The starting design is a nanobody modelled against a cell wall hydrolase from Rhodospirillales.

Target: MSAPLPPFAVRVALLPRPTAVDRDTLARTLHGEARGEGVPGMAAVCAVIVNRMAATARRLQLGQAPLWWGGPDARSVCRAPWQFSCWNAGDPNRALLESLAADAAVLLPARTVADAALDGRLGDPTGGADHYHARGSRPAWARGRRPTVTIGRHLFYRIGP

Starting nanobody: QVQLQESGGGLVQPGGSLRLSCAASGSTSNIFGMGWYRQDPGKGRELVALILFGDYSSYAGSVKGRFTISRDNAKNTVYLEMSSLKPEDTAVYYCNAQTLSPLKLGEDFWGQGTQVTVSS

Folding the sequences together gives this model.
């Protein structure tokens, strides 16, 4: 049973100020994870990343160890080992993502979502999710749990660390 | 189901201005964002401007500073104000709406397109 979360803008306000690298890394991650899901699907994945950032930020504020999923900055959550497969060595999307110029037109939808989120101007359509998996995937951590929501081809869950 | 009706295209001289309108009807309460795309013959559609319904907007680099996207909630209408128009802005402009639909994959909606021609 998870406690109610504060509004998304409040979660974002307590995060470190995002750098240009944070914004760029987040945008590329959304593109790699959800470009086929459109802006609403990118917003859902983005909310998971921000919720992970916020959870780590709160632990550090309380003097506790950082979480295994990275944070409190966007770059470290996105690049946490094995968390977003688009960054895994050998993943076909990785070479594509690394080849795009920062201002590539194809990144504009993902950049818009990333910037809106990090500026506190995006809502959380996932009900506070910190995990997701593709429809048809059956990860062990999802067994016996109900998604908070299904958006596009992804099921979202609020599990905690 | 969302229907989109575009208007405002036409022929204009370089340096001129146009205002495109896109009126949304049908099941509009689930719209997450709307955008304007343009298409040159033989190419895919290029995003020109996007507005998320938290009123966050963004622009392709080629139009930034010249084009403005805005919306009027009361009329369910999104506008593209185009100024300082150049011949390379000539294209068919399409309105797009994307809905937040938990169980429906790949759903977005398109208008019929409106021609913008920038020529002396």
């Amino acid at each position: 049973m998870s406690a109610p979360l504060p509004p998304f803008a409040v979660r974002v306000a307590l995060l470190p100020r995002p750098t240009a690298v944070d914004r760029d890394t987040l945008a590329r991650t959304l593109h790699g994870e959800a470009r086929g899901e459109g802006v609403p699907g990118m917003a859902a994945v983005c909310a998971v990343i921000v919720n992970r950032m916020a959870a780590t930020a709160r632990r550090l504020q309380l003097g506790q160890a950082p979480l295994w999923w990275g944070g409190p900055d966007a770059r470290s959550v996105c690049r946490a080992p094995w968390q977003f497969s688009c960054w895994n060595a050998g993943d076909p999307n990785r070479a594509l993502l690394e080849s795009l110029a920062a201002d590539a037109a194809v990144l504009l939808p993902a950049r818009t979502v990333a910037d809106a989120a990090l500026d506190g101007r995006l809502g959380d359509p996932t009900g506070g999710a910190d995990h997701y998996h593709a429809r048809g995937s059956r990860p062990a951590w999802a067994r016996g749990r109900r998604p908070t929501v299904t958006i596009g081809r992804h099921l979202f869950y609020r599990i905690g660390p | 189901q969302v229907q989109l009706q575009e208007s405002g295209g036409g022929l204009v001289q370089p340096g001129g201005s146009l205002r495109l309108s896109c009126a949304a009807s049908g099941s509009t309460s689930n719209i997450f964002g709307m955008g304007w795309y343009r298409q040159d013959p033989g190419k895919g559609r290029e995003l020109v401007a996007l507005i998320l319904f938290g009123d966050y907007s963004s622009y392709a680099g080629s139009v930034k500073g010249r084009f403005t996207i805005s919306r009027d909630n009361a009329k369910n209408t999104v506008y593209l104000e185009m100024s300082s128009l150049k011949p390379e802005d000539t294209a068919v402009y399409y309105c797009n709406a994307q809905t937040l639909s938990p169980l429906k994959l790949g759903e977005d909606f398109w208008g019929q397109g409106t021609q913008v021609t920038v020529s002396s």

Numbering runs sequentially along each chain. The binder's CDR2 and framework L47 lie along a target helix spanning L108 to D119. F32 in CDR1 and Q98 in CDR3 meet the target's V39 and P40, and CDR3 continues toward its I151 and G152.

All structures and binding changes here are computed, and none has been checked by measurement. Each round makes substitutions in the parent, the best design so far.

## Round 1: Y59->R

The binder's Y59, in CDR2, grazes the target's L108. With Y59->R, should we expect improvement?

Result: No, expect no meaningful change, and the parent stays. Arginine also just brushes L108, suggesting a peripheral position. A few contacts fade elsewhere without evident cost.

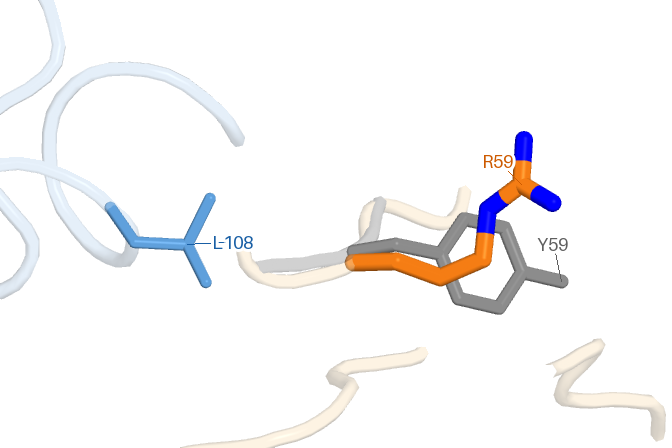
Y59->R beside the target's L108, with the old side chain gray, the new one orange and target residues blue. Only one of the repeated predictions is pictured each time, with dashes for its possible hydrogen bonds; a bond that most other predictions lack is treated as absent in the text.

## Round 2: F32->P, S58->N

The binder's F32 rests against the target's V39, P40, A43 and L122, while S58 hydrogen-bonds to the target's T112. Is this pair predicted to strengthen or weaken binding?

Result: Predicted to weaken it greatly, leaving no reliable placement. Proline removes an aromatic ring from a hydrophobic patch and constrains the backbone, but asparagine may share the blame.

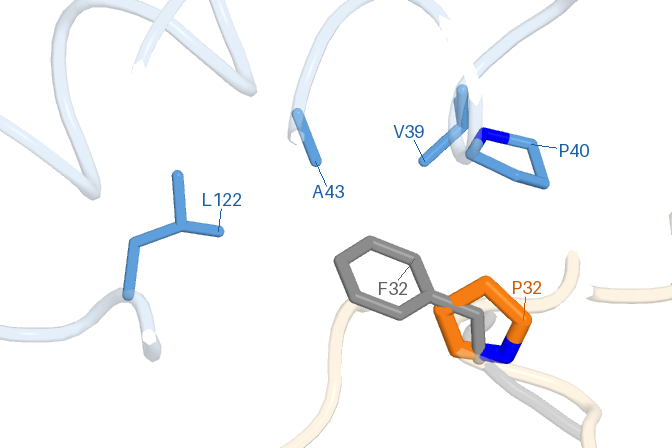
F32->P with the target's V39, P40, A43 and L122.

## Round 3: T99->S

The binder's T99 lightly touches the target's P40. Which should bind more strongly, T99->S or the parent?

Result: The parent is predicted to. Serine keeps the light touch, and the binder's L52 even gains the target's V113, so contacts do not explain the decline.

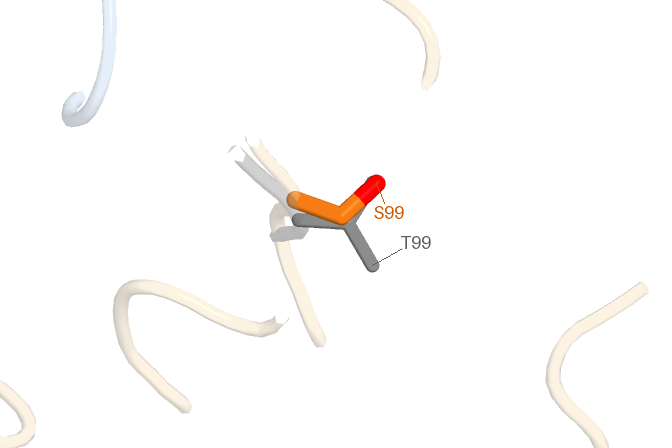
T99->S, with no target residue near enough to draw.

## Round 4: S58->Y, L105->W

The binder's S58 bonds to the target's T112, and L105 lies against its G152 and R153. Should we expect two large aromatics here to help?

Result: No, expect a steep decline. The model cannot settle on a pose. Crowding at either site is plausible.

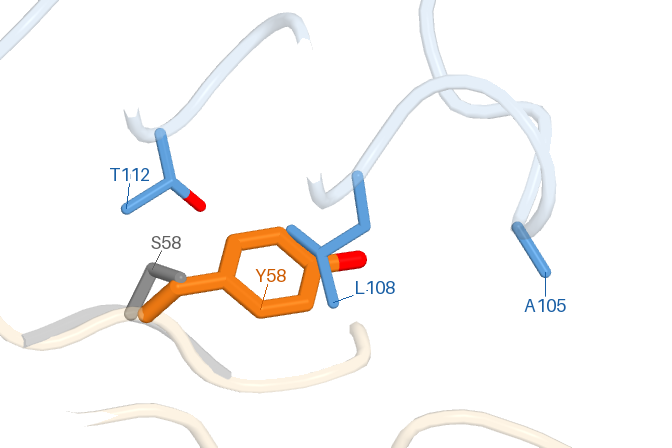
S58->Y laid onto the parent's pose, with the target's A105, L108 and T112.

## Round 5: D55->N, Y56->H

The binder's D55 makes a backbone hydrogen bond with the target's R121. Y56 covers the target's D115, A116, D119 and R121, hydrogen-bonding to D119. Will these substitutions strengthen or weaken predicted binding?

Result: They are predicted to weaken it. N55 loses contact, and H56 reaches only D115 and A116. The smaller ring, or the lost negative charge near R121, may be responsible.

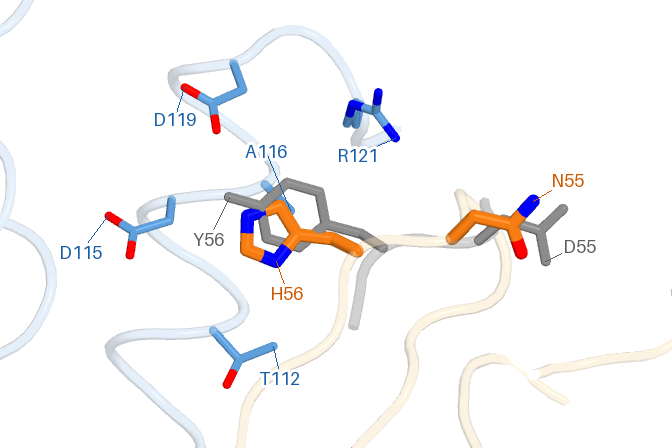
Y56->H and D55->N with the target's D115, A116, D119 and R121.

## Round 6: T99->W, L100->I

The binder's T99 skims the target's P40, and L100 nestles among its P40, P125 and I151. How does this variant rank against the parent?

Result: The parent is predicted to bind far more strongly, and the variant finds no dependable pose. Tryptophan's bulk or isoleucine's branching near the backbone may distort CDR3.

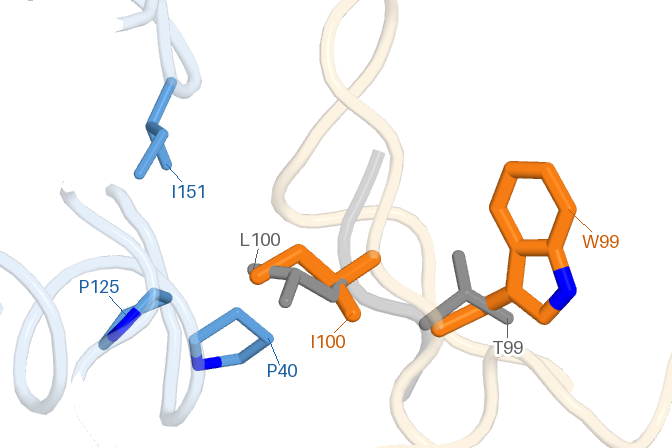
L100->I and T99->W with the target's P40, P125 and I151.

## Round 7: Q98->E, K104->G

The binder's Q98 touches the target's V39 and P40 and hydrogen-bonds to the V39 backbone. K104 has no lasting contact. Should we expect this pair to improve the binder?

Result: Yes, improvement is expected, and this becomes the parent. E98 keeps the bond and adds the target's G38. G104 skirts target residues 149 to 152, while the binder's L105 loses its contacts. Dropping lysine may let the loop approach, though neither substitution is tested alone.

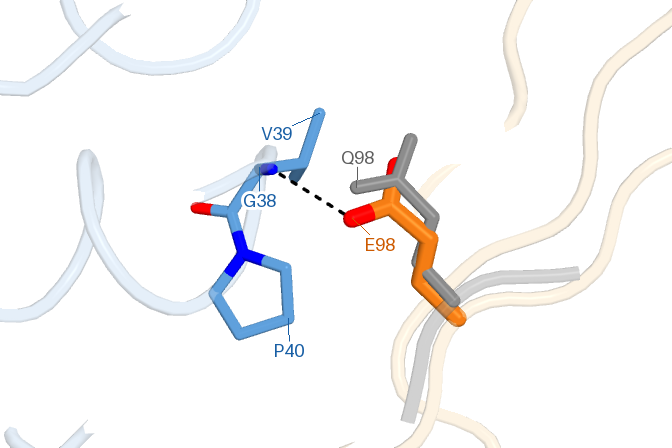
Q98->E with the target's G38, V39 and P40.

## Round 8: M34->V

The binder's M34, in CDR1, makes no sustained contact with the target. Is M34->V predicted to strengthen or weaken binding?

Result: Predicted to strengthen it, so V34 is carried forward. Valine makes no contact either. This position usually faces the nanobody's core, so the effect may be indirect.

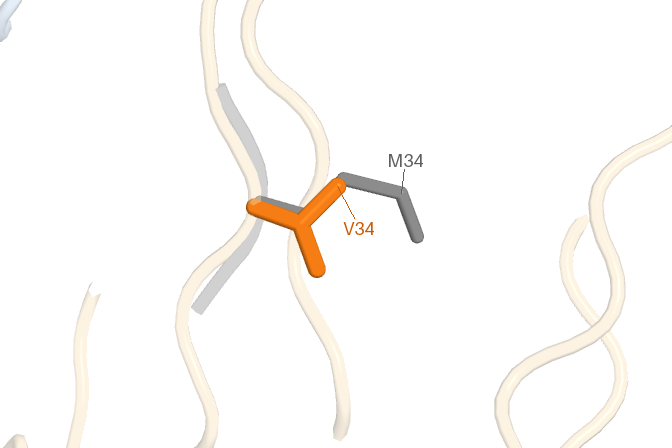
M34->V, with no target residue close enough to show.

## Round 9: F32->Y, L103->V

The binder's F32 sits on the target's V39, P40 and A43, and L103 grazes its V149 and T150. Which should bind more strongly, variant or parent?

Result: The prediction favors the parent. Y32 keeps the same partners, while V103 falls out of reach. A hydroxyl may suit this nonpolar patch poorly, but the two effects cannot be separated.

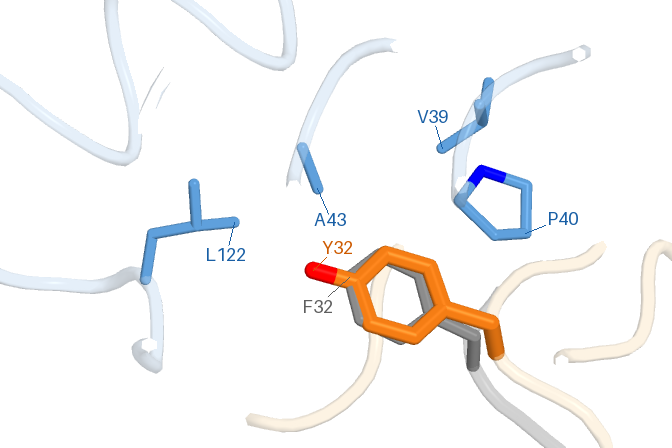
F32->Y with the target's V39, P40, A43 and L122.

## Round 10: L50->I, D55->Y, L100->M, G104->D

The binder's L50 meets the target's T112, and L100 its P40, P125 and I151. D55 brushes the target's R121, and G104 its residues 149 to 152. Should we expect improvement?

Result: No, expect a large decline, with no trustworthy pose. Changing CDR2 and CDR3 together hides the cause.

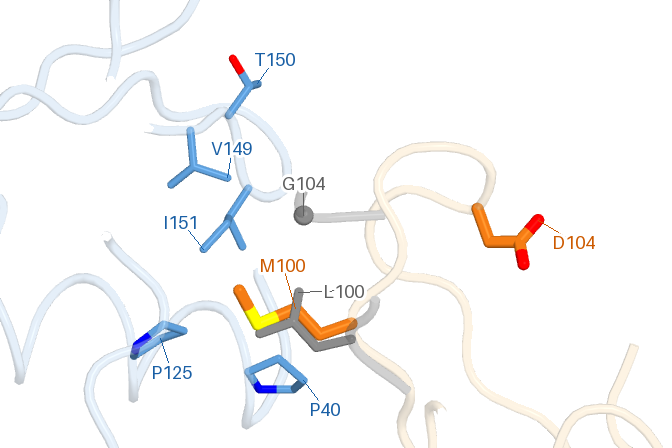
L100->M and G104->D laid onto the parent's pose, with the target's P40, P125, T150 and I151.

## Round 11: G106->I

The binder's G106 has no regular partner on the target. Is G106->I predicted to strengthen or weaken binding?

Result: Predicted to strengthen it, giving a new parent. Isoleucine fits against the target's E37, P40, I151 and G152, probably filling a space glycine left empty. The binder's G104 gains a backbone-to-backbone hydrogen bond with G152. L50 and L52 add the target's P109 and V39 respectively, although L100 loses its contact with P125.

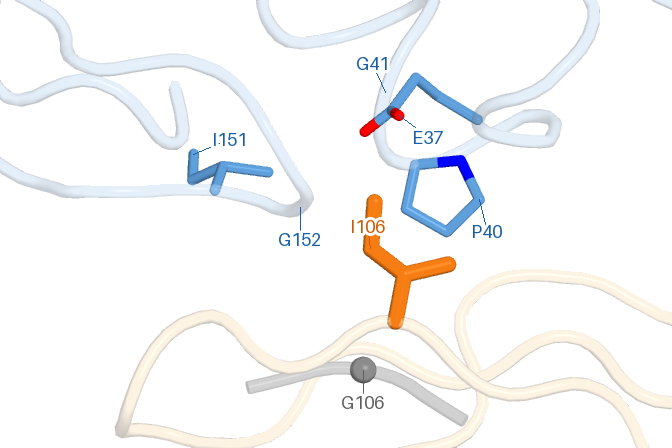
G106->I with the target's E37, P40, I151 and G152.

## Round 12: Y56->F, L103->R

The binder's Y56 still hydrogen-bonds to the target's D119, and L103 glances off the target's T150. How does this variant rank against the parent?

Result: They look equivalent in the prediction, so the parent stays. F56 gives up the bond but keeps the ring's contacts and adds the target's T112, suggesting the hydroxyl is dispensable. R103 remains marginal.

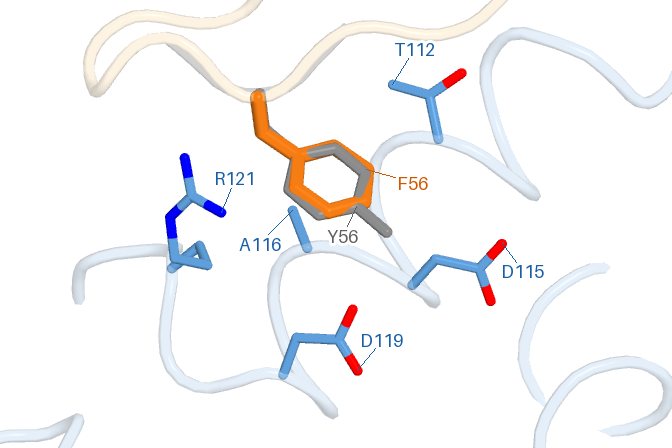
Y56->F with the target's T112, D115, A116, D119 and R121.

## Round 13: L50->F, L52->M, Y59->F, I106->N

The binder's L50 and L52 together cover the target's V39, P109, T112 and V113. Y59 grazes the target's L108, and I106 sits between its P40 and I151. Should we expect these substitutions to help?

Result: No, expect a severe decline. The binder moves to another site, with F50 and M52 around the target's P66. Reshaping both leucines and making position 106 polar may spoil the original fit.

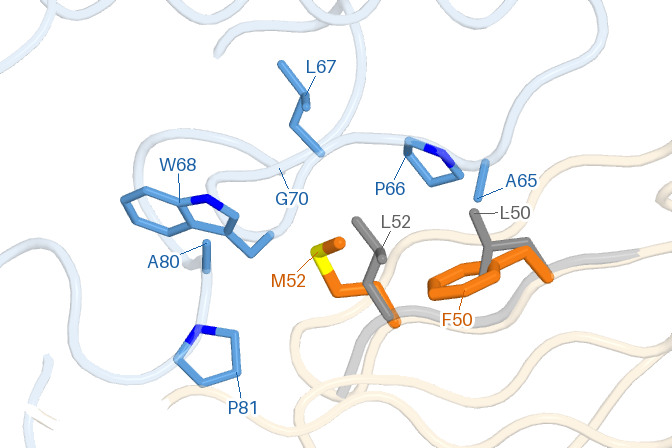
L52->M and L50->F near the target's A65, P66, W68 and G70, with the parent laid onto the new pose.

## Round 14: Y56->F, Y59->F, L100->H, G104->K

The binder's Y56 and Y59 face the target's helix, L100 touches the target's P40, and G104 bonds to its G152. Will predicted binding strengthen or weaken?

Result: It is predicted to weaken greatly. F56 sits as in round 12, and F59 remains peripheral. H100 touches the target's P40 and I151, while K104 meets its T150 but loses the backbone bond. Suspicion falls on CDR3, perhaps on polar histidine among nonpolar neighbors.

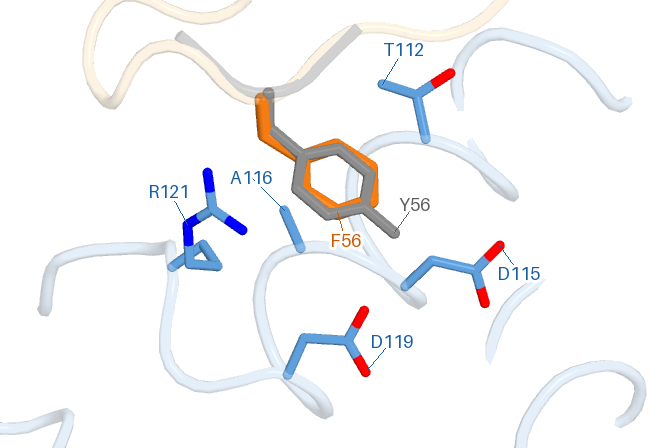
Y56->F amid the target's T112, D115, A116, D119 and R121.

## Round 15: G33->A, G54->T, Y56->F, S58->G

The binder's G33 lacks a stable contact, and G54 grazes the target's R121. Y56 and S58 hydrogen-bond to the target's D119 and T112. Which should bind more strongly, variant or parent?

Result: The variant is predicted to, and it becomes the parent. A33 reaches the target's V39. T54 bonds to the target's R121 backbone and leans on R121 and L122. F56 and G58 surrender their hydrogen bonds, and L50 takes over from L52 against V39. The new contacts at 33 and 54 may explain the gain, though neither is isolated.

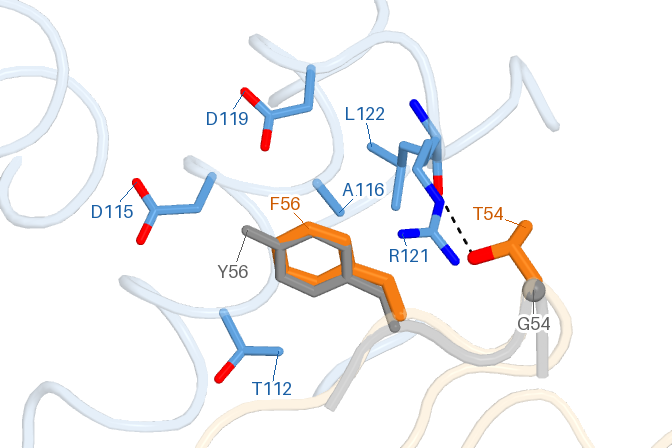
Y56->F and G54->T with the target's D115, D119, R121 and L122.

## Round 16: G104->Y

The binder's G104 shares a backbone hydrogen bond with the target's G152. With G104->Y, should we expect improvement?

Result: No, expect about the same, and the parent stays. Tyrosine lies against the target's V149 and I151, perhaps compensating for the bond it loses.

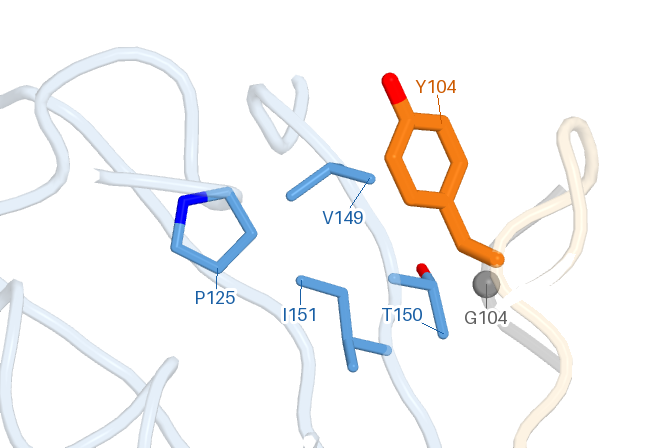
G104->Y with the target's P125, V149, T150 and I151.

## Round 17: F56->L, E98->R

The binder's F56 spans the target's T112, D115, A116, D119 and R121, while E98 bonds to the target's V39 backbone. Is this pair predicted to strengthen or weaken binding?

Result: Predicted to weaken it sharply, leaving the pose uncertain. Leucine offers less surface than the ring, and arginine is longer than glutamate and opposite in charge. Either could be responsible.

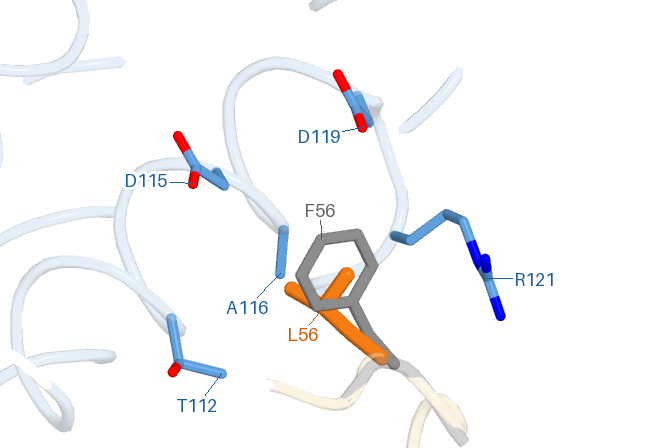
F56->L laid onto the parent's pose, with the target's T112, D115, A116, D119 and R121.

## What the target wants

The best design comes from round 15 and carries G33->A, M34->V, G54->T, Y56->F, S58->G, Q98->E, K104->G and G106->I. It is predicted to bind far better than the start, with a confidently modelled interface.

Final nanobody: QVQLQESGGGLVQPGGSLRLSCAASGSTSNIFAVGWYRQDPGKGRELVALILFTDFSGYAGSVKGRFTISRDNAKNTVYLEMSSLKPEDTAVYYCNAETLSPLGLIEDFWGQGTQVTVSS

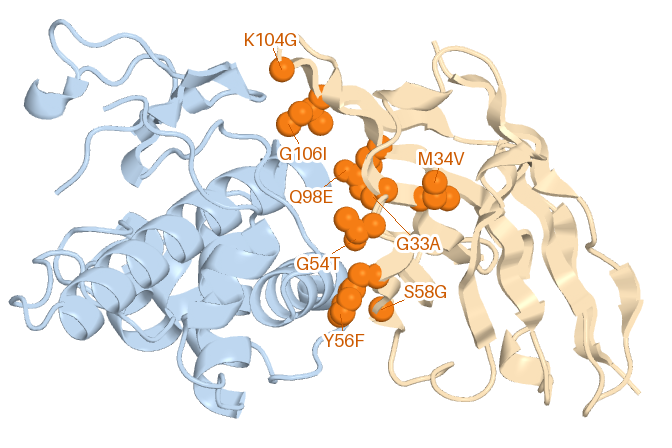
The final complex, with the target pale blue, the binder pale orange and the side chains changed from the start as orange spheres.

The predictions favor nonpolar cover around the target's V39 and P40, supplied by the binder's F32, A33, L100 and I106. Isoleucine at 106 and valine at the noncontacting position 34 are the gains traceable to single substitutions. Along the target's helix, the favored design has leucines at 47, 50 and 52, a six-membered aromatic ring at 56 and a small residue at 58. Its hydrogen bonds go to the target's backbone: T54 to R121, E98 to V39 and G104 to G152, though tyrosine does about as well at 104.

Arginine appears tolerated at the binder's peripheral positions 59 and 103, but serine at 99 is disfavored. With less certainty, since these come in combinations, the predictions argue against replacing F32 or L100, enlarging 58, shrinking the ring at 56, putting arginine at 98, or making 106 polar.